User: A phenylalanine on a loop of the molybdopterin synthase sulfur carrier subunit lies against both the framework and CDR2 of a nanobody. What does this target want from its binder?

Target: MSALIESNTDATMNITVLYFASLADEANCHEEKINVQQSTSLTELYEQLRQKHRFSRPQSELRVAVNDYFAKWTDEIYDGDNVVFITPVAGG

Starting nanobody: EVQLVESGGGVVQPGGSLRLSCAASGFTIGDPYLYWYRQAAGIERELIAAIPSESIYLYVDSVKGRFTISRDNSENTMYLQMNSLRAEDTGLYYCARLTYVPDDSGRLVEEQSWGQGTLVTVSS

The predicted pose of the binder on its target:
């Protein structure tokens, strides 16, 4: 039933986020488990955490990995995923 | 002053293997964050593998299962084992590191280091 898809947008997922480099210092932790809506994108996830921890780096200066693979910021994430934000050298 | 020197590049046939080394001198504070990049002719340098911690090893899809990044802290050296090499792996391979050092006020600031690169050519 296609009409029921809207009711699932309030469902949540648990994501484990790993921090390194300046992000770990700014968050004062290396790992954080968070509960977010299942529709949350990687970009929205980073922005929520950036506001929470006052991260100095915008998303454009970072790479993201999901479950040991570098990912695109447009890739989907799912319940139980491990998300890593990586500070590349020289904007790579 | 930190210096990174890559070695191990060369000419290899498709399907062959090479092991790259990145020797570092002058480490300062904490464990560095270690990276391998490559640059094919006419394109921008791309990040292909990283070690953000001893237990986490990250790769781009195009090299996973074929390349293995590792480190030997006793020799201050990072490695990239490259197996099943393909023509598209041809390029200049750079190691890089990121560390944090205190500034004059005691705040930690980012310090970036690059090697000069080692050339890998896969005959196609």
């Amino acid at each position: 039933m296609s009409a029921l898809i809207e009711s699932n947008t309030d469902a949540t997922m648990n994501i484990t986020v790993l921090y390194f480099a300046s992000l770990a210092d700014e968050a004062n932790c290396h790992e954080e488990k968070i509960n977010v809506q299942q529709s949350t994108s990687l970009t929205e996830l980073y922005e929520q955490l950036r506001q929470k921890h006052r991260f100095s780096r915008p998303q454009s200066e970072l790479r993201v990995a999901v479950n040991d693979y570098f990912a695109k910021w447009t890739d989907e994430i799912y319940d139980g995923d491990n998300v890593v934000f990586i500070t590349p050298v020289a904007g790579g | 002053e930190v210096q990174l020197v890559e070695s191990g590049g060369g000419v290899v046939q498709p399907g062959g293997s090479l092991r790259l080394s990145c020797a570092a001198s002058g480490f300062t504070i904490g464990d560095p964050y270690l990276y391998w990049y490559r640059q094919a002719a006419g394109i921008e340098r791309e990040l292909i593998a990283a070690i953000p911690s001893e237990s986490i090893y990250l790769y781009v899809d195009s090299v996973k299962g074929r390349f293995t990044i590792s480190r030997d802290n006793s020799e201050n050296t990072m490695y990239l084992q490259m197996n099943s090499l393909r023509a598209e792996d041809t390029g200049l391979y750079y190691c890089a590191r990121l560390t944090y050092v205190p500034d004059d006020s005691g705040r930690l600031v980012e310090e970036q280091s690059w090697g000069q690169g080692t050339l890998v050519t896969v005959s196609s």

Advisor: All structures and binding changes here are computed predictions, with nothing measured at the bench. Numbering is sequential along each chain, not by an antibody scheme. Each trial is compared with the template, the best design so far.

User: Take the binder's CDR3 first. Gln112 touches target Val89 and Ala90 and hydrogen-bonds to the Ala90 backbone. What does p.Gln112Phe do?

Advisor: It is predicted to be deleterious. Phenylalanine keeps both neighbors but cannot form the hydrogen bond. Binder Tyr35 also loses target Pro88, and binder Leu98 loses target Thr87, so the missing bond may be only part of the cost.

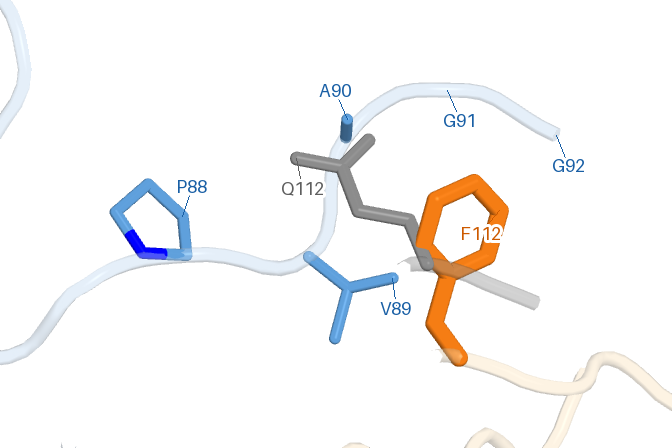
The p.Gln112Phe change beside target Val89 and Ala90, with the old side chain gray, the new one orange and target residues blue. These views use one predicted model apiece and draw its polar contacts as dashes; the description keeps to bonds found in a majority of the models.

User: In CDR2, Leu58 rests against target Ala65, Asp68, Phe70 and Ile86. How about p.Leu58Asp?

Advisor: This change is predicted to be strongly deleterious, and the binder can no longer be placed reliably. A carboxylate probably suits neither the hydrophobic patch nor the like charge of target Asp68.

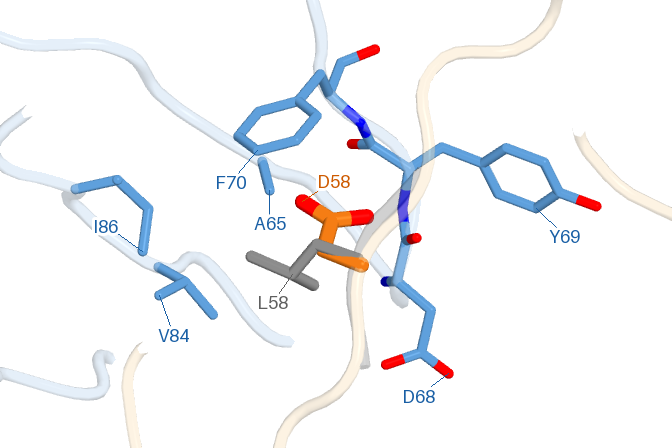
The p.Leu58Asp variant laid onto the template's pose, near target Ala65, Asp68, Phe70 and Ile86.

User: And p.Leu58Asn, against that same patch?

Advisor: The prediction is again strongly deleterious, with no dependable binding position. Asparagine is uncharged, so the loss of hydrophobic packing is a likelier shared cause than repulsion.

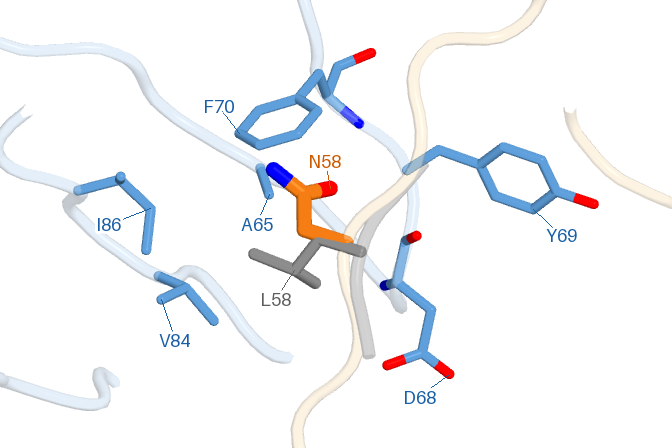
The p.Leu58Asn variant overlaid on the template's pose, near target Ala65, Asp68, Phe70 and Ile86.

User: What about p.Leu58Tyr there?

Advisor: Tyrosine too is predicted to be strongly deleterious, leaving the complex uncertain. Its ring may be too large. Together, these variants suggest that the patch needs a nonpolar side chain of about leucine's size.

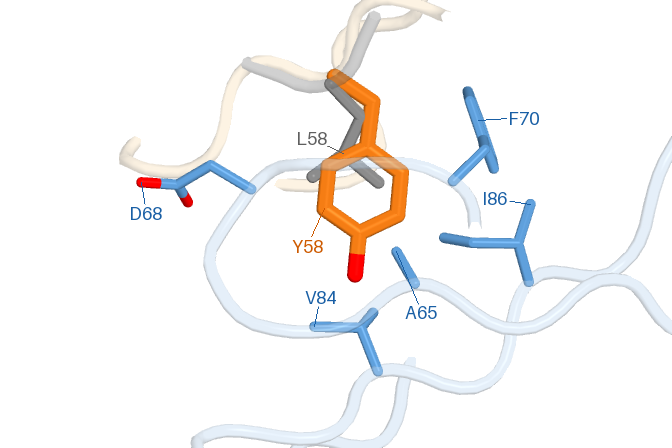
The p.Leu58Tyr variant superimposed on the template's pose, near target Phe70, Val84 and Ile86.

User: Glu110 in CDR3 forms a salt bridge with target Arg57. How does p.Glu110Gln fare?

Advisor: It comes out as deleterious in the prediction. Glutamine still hydrogen-bonds to the arginine, and binder Tyr37 gains packing against target Val89, but apparently neither replaces the charge attraction.

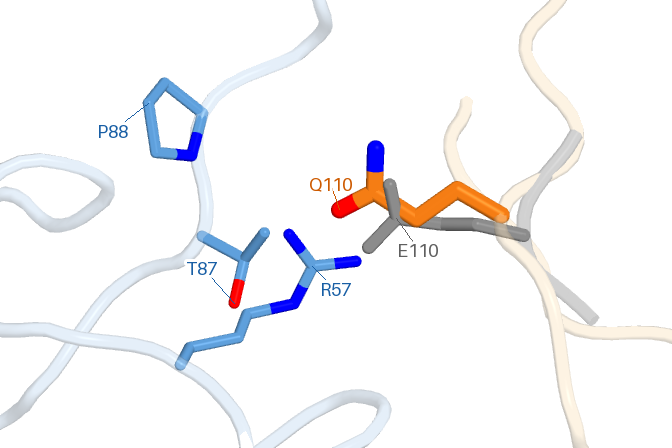
The p.Glu110Gln change beside target Arg57, Thr87 and Pro88.

User: Ile56 in CDR2 leans on target Phe20. What follows from p.Ile56Val?

Advisor: The change is predicted to be beneficial, and it enters the template. Valine still reaches the ring with one carbon fewer, while binder Tyr35 loses touch with target Pro88. These contacts don't explain the gain.

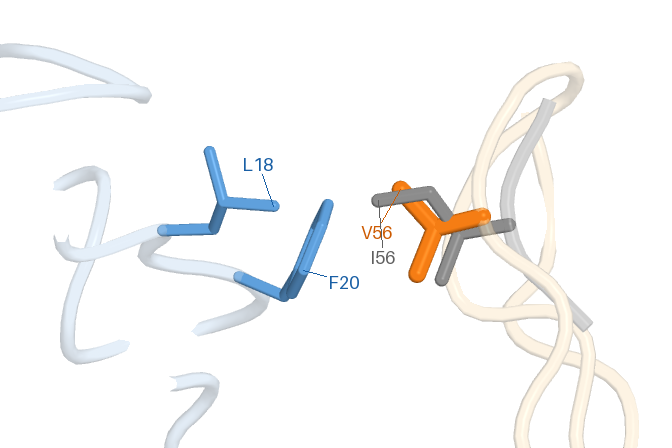
The p.Ile56Val change beside target Leu18 and Phe20.

User: Tyr100 in CDR3 lies against target Ala21 and Ser22. What about p.Tyr100Leu?

Advisor: Leucine is predicted to be beneficial and is carried forward. It keeps only the Ala21 contact, but binder Glu110 now settles against target Ser22, hydrogen-bonding to its side chain and backbone. The smaller residue plausibly makes room for that neighbor.

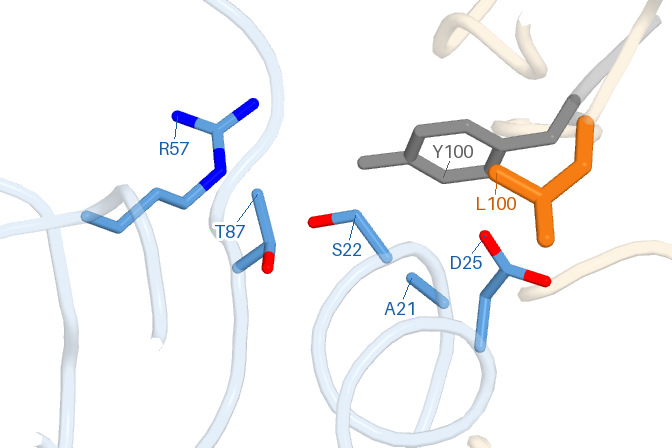
The p.Tyr100Leu change near target Ala21, Ser22 and Arg57.

User: In CDR1, Tyr33 contacts target Phe20 and Ala21 and hydrogen-bonds to the Ala21 backbone. What does p.Tyr33Val do?

Advisor: It is predicted to be beneficial, so the template now carries Val33, Val56 and Leu100. Val33 only grazes those target residues and gives up the hydrogen bond, while binder Leu100 gains contact with target Ser22. Relief of crowding may outweigh the lost interactions.

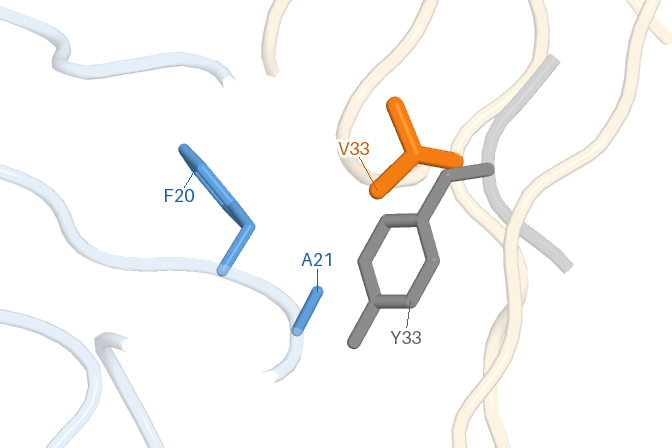
The p.Tyr33Val change beside target Phe20 and Ala21.

User: Its neighbor Pro32 has no consistent contact with the target. And p.Pro32Ala?

Advisor: That trial is predicted to be neutral, and the template keeps proline. Alanine doesn't engage the target either. Binder Arg45 and Trp114 pick up contact with target Gly92, to no evident benefit.

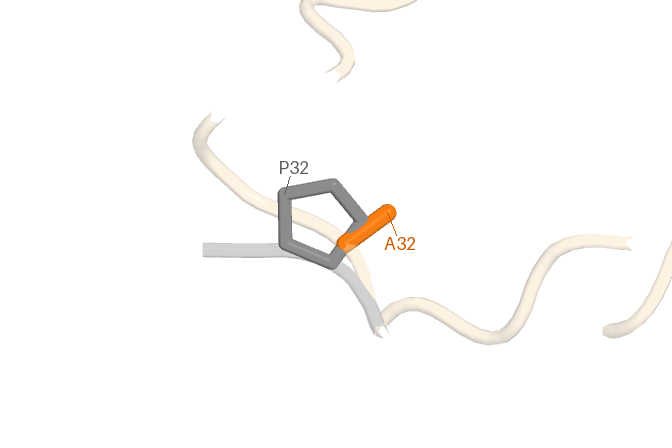
The p.Pro32Ala change, with no target residue close enough to draw.

User: Pro52 in CDR2 sits against target Phe20 and Ile86. How does p.Pro52Trp turn out?

Advisor: A strongly deleterious effect is predicted, and no trustworthy arrangement of the complex emerges. The indole probably cannot fit where the compact proline sits, and the loop may also lose useful rigidity.

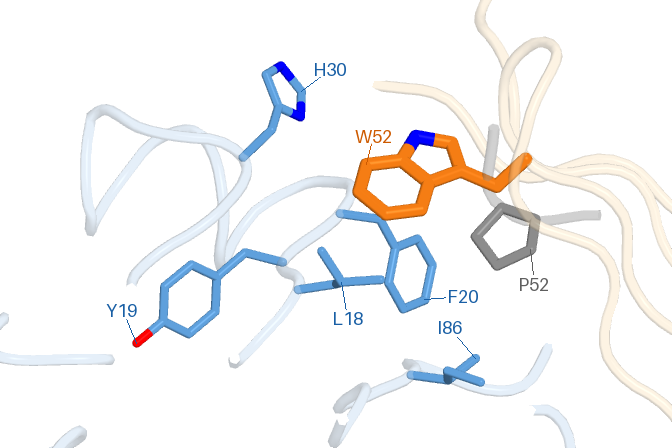
The p.Pro52Trp change near target Leu18, Phe20 and Ile86.

User: What about p.Asp104Ser in CDR3, where the aspartate makes no stable target contact?

Advisor: It is predicted to be neutral and is not kept. Serine makes no lasting contact either, so this charge seems to matter little to the interface.

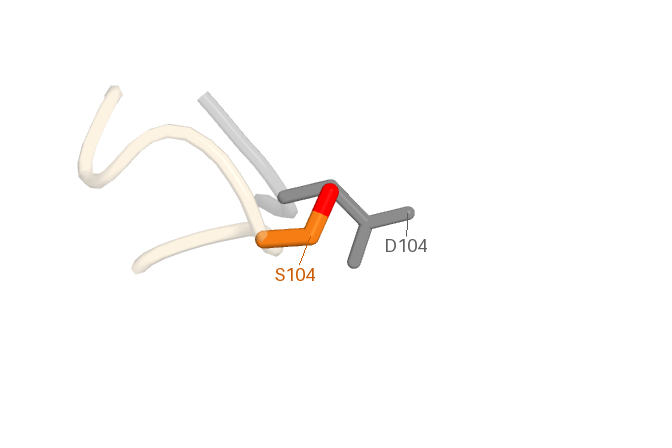
The p.Asp104Ser change, with no target residue in drawing range.

User: Tyr59 in CDR2 pairs its backbone with those of target Asp68 and Phe70, and touches target Tyr69. What does p.Tyr59Met do?

Advisor: Methionine is predicted to be neutral, so tyrosine stays. All those contacts persist, and binder Leu47 gains one with target Arg63. The tolerance probably arises because the hydrogen bonds use main-chain atoms.

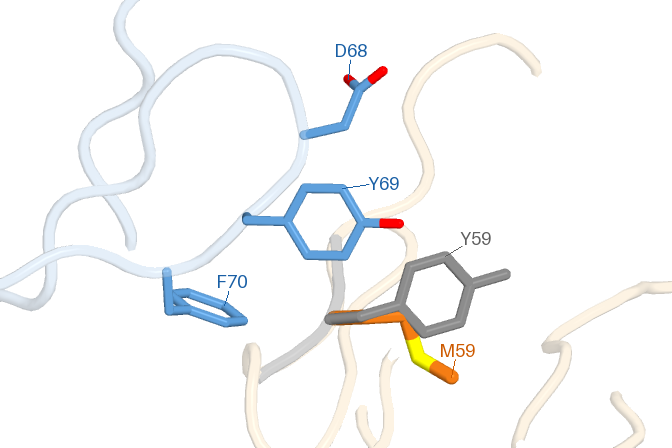
The p.Tyr59Met change beside target Asp68, Tyr69 and Phe70.

User: Binder Glu110 now bridges to target Arg57, hydrogen-bonds to Ser22, and touches Ser22 and Thr87. How about p.Glu110Asp?

Advisor: The prediction is neutral, and the template is unchanged. Aspartate loses the Thr87 contact but keeps the salt bridge and the Ser22 interactions. Elsewhere, binder Val56 loses target Phe20, while binder Gln112 and Trp114 gain packing with target Ala90 and Gly92, respectively. Alongside the glutamine trial on an earlier template, this suggests that charge matters more than length.

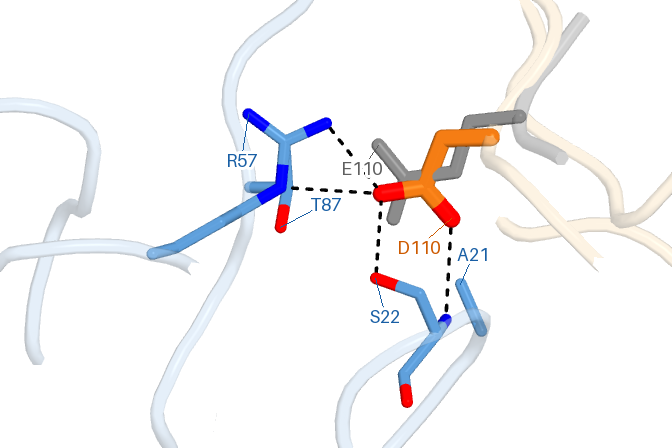
The p.Glu110Asp change near target Ser22, Arg57 and Thr87.

User: Ala50 in CDR2 just brushes target Phe70. What happens with p.Ala50Gln?

Advisor: It is predicted to be strongly deleterious. Glutamine reaches target Ile86, but binder Pro52 loses that same residue, and a new contact between binder Leu98 and target Val89 doesn't compensate. A long polar side chain likely disturbs this hydrophobic region.

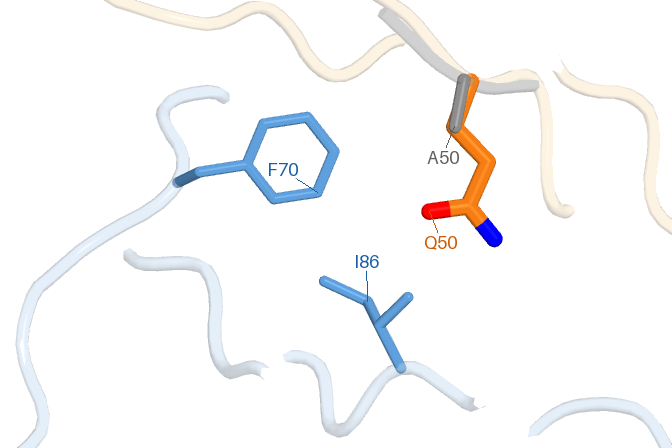
The p.Ala50Gln change beside target Phe70 and Ile86.

User: And p.Ala50Val, replacing the same alanine?

Advisor: Valine is predicted to be neutral, so alanine remains. It meets both target Phe70 and Ile86, which suggests there is room for a small nonpolar group but little reward for filling it.

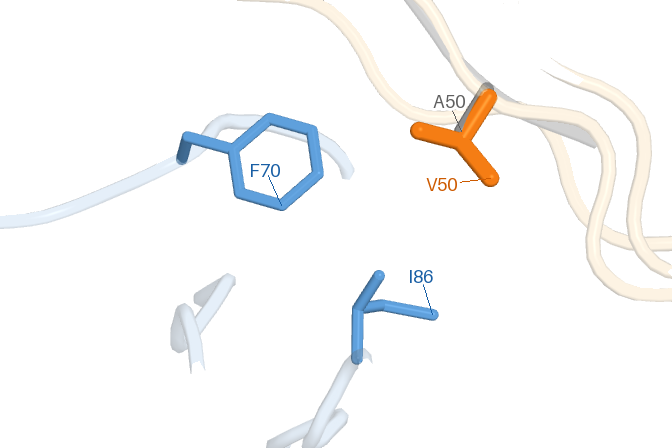
The p.Ala50Val change beside target Phe70 and Ile86.

User: Val101 in CDR3 has no regular partner on the target. What about p.Val101Ile?

Advisor: This change is predicted to be neutral and is left out. Isoleucine finds no partner either, presumably because the position lies outside the interface.

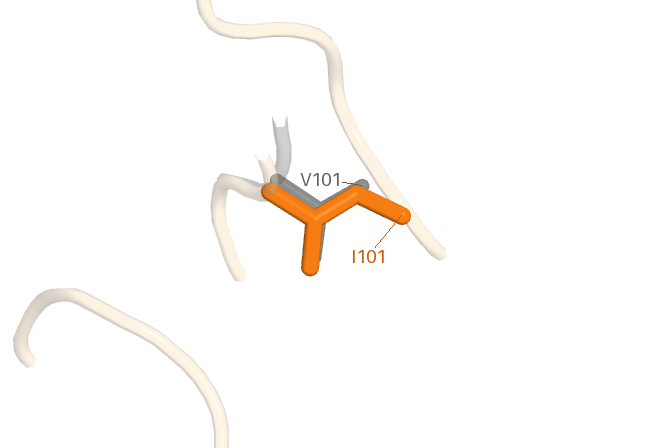
The p.Val101Ile change, with no target residue near enough to show.

User: Which design ranks highest overall?

Advisor: The template carrying p.Tyr33Val, p.Ile56Val and p.Tyr100Leu does. Together these changes are predicted to be strongly beneficial relative to the start, and the interface is modelled with confidence.

Its sequence: EVQLVESGGGVVQPGGSLRLSCAASGFTIGDPVLYWYRQAAGIERELIAAIPSESVYLYVDSVKGRFTISRDNSENTMYLQMNSLRAEDTGLYYCARLTLVPDDSGRLVEEQSWGQGTLVTVSS

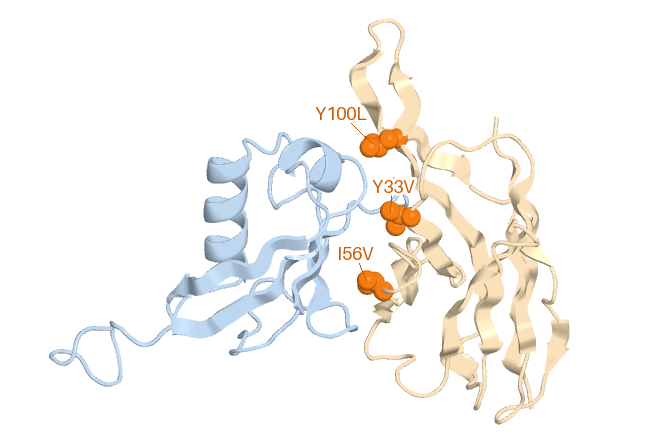
The whole final complex, with the target pale blue, the binder pale orange and side chains that differ from the start as orange spheres.

User: So what should a binder offer this target?

Advisor: The predictions favor compact nonpolar side chains against target Phe20, Phe70 and Ile86: leucine at binder position 58, proline at 52, valine at 56, and alanine or valine at 50. At binder positions 33 and 100, near target Ala21, they prefer valine and leucine, respectively, to tyrosine.

Around that core, they favor an acidic residue at binder position 110 for target Arg57 and Ser22, along with hydrogen bonds to the target's backbone. Binder Tyr35, Tyr37 and Gln112 supply these to target Thr87, Val89 and Ala90, while binder position 59 pairs through its main chain. They argue against polar or bulky replacements at binder position 58, glutamine at 50 or 110, tryptophan at 52 and phenylalanine at 112.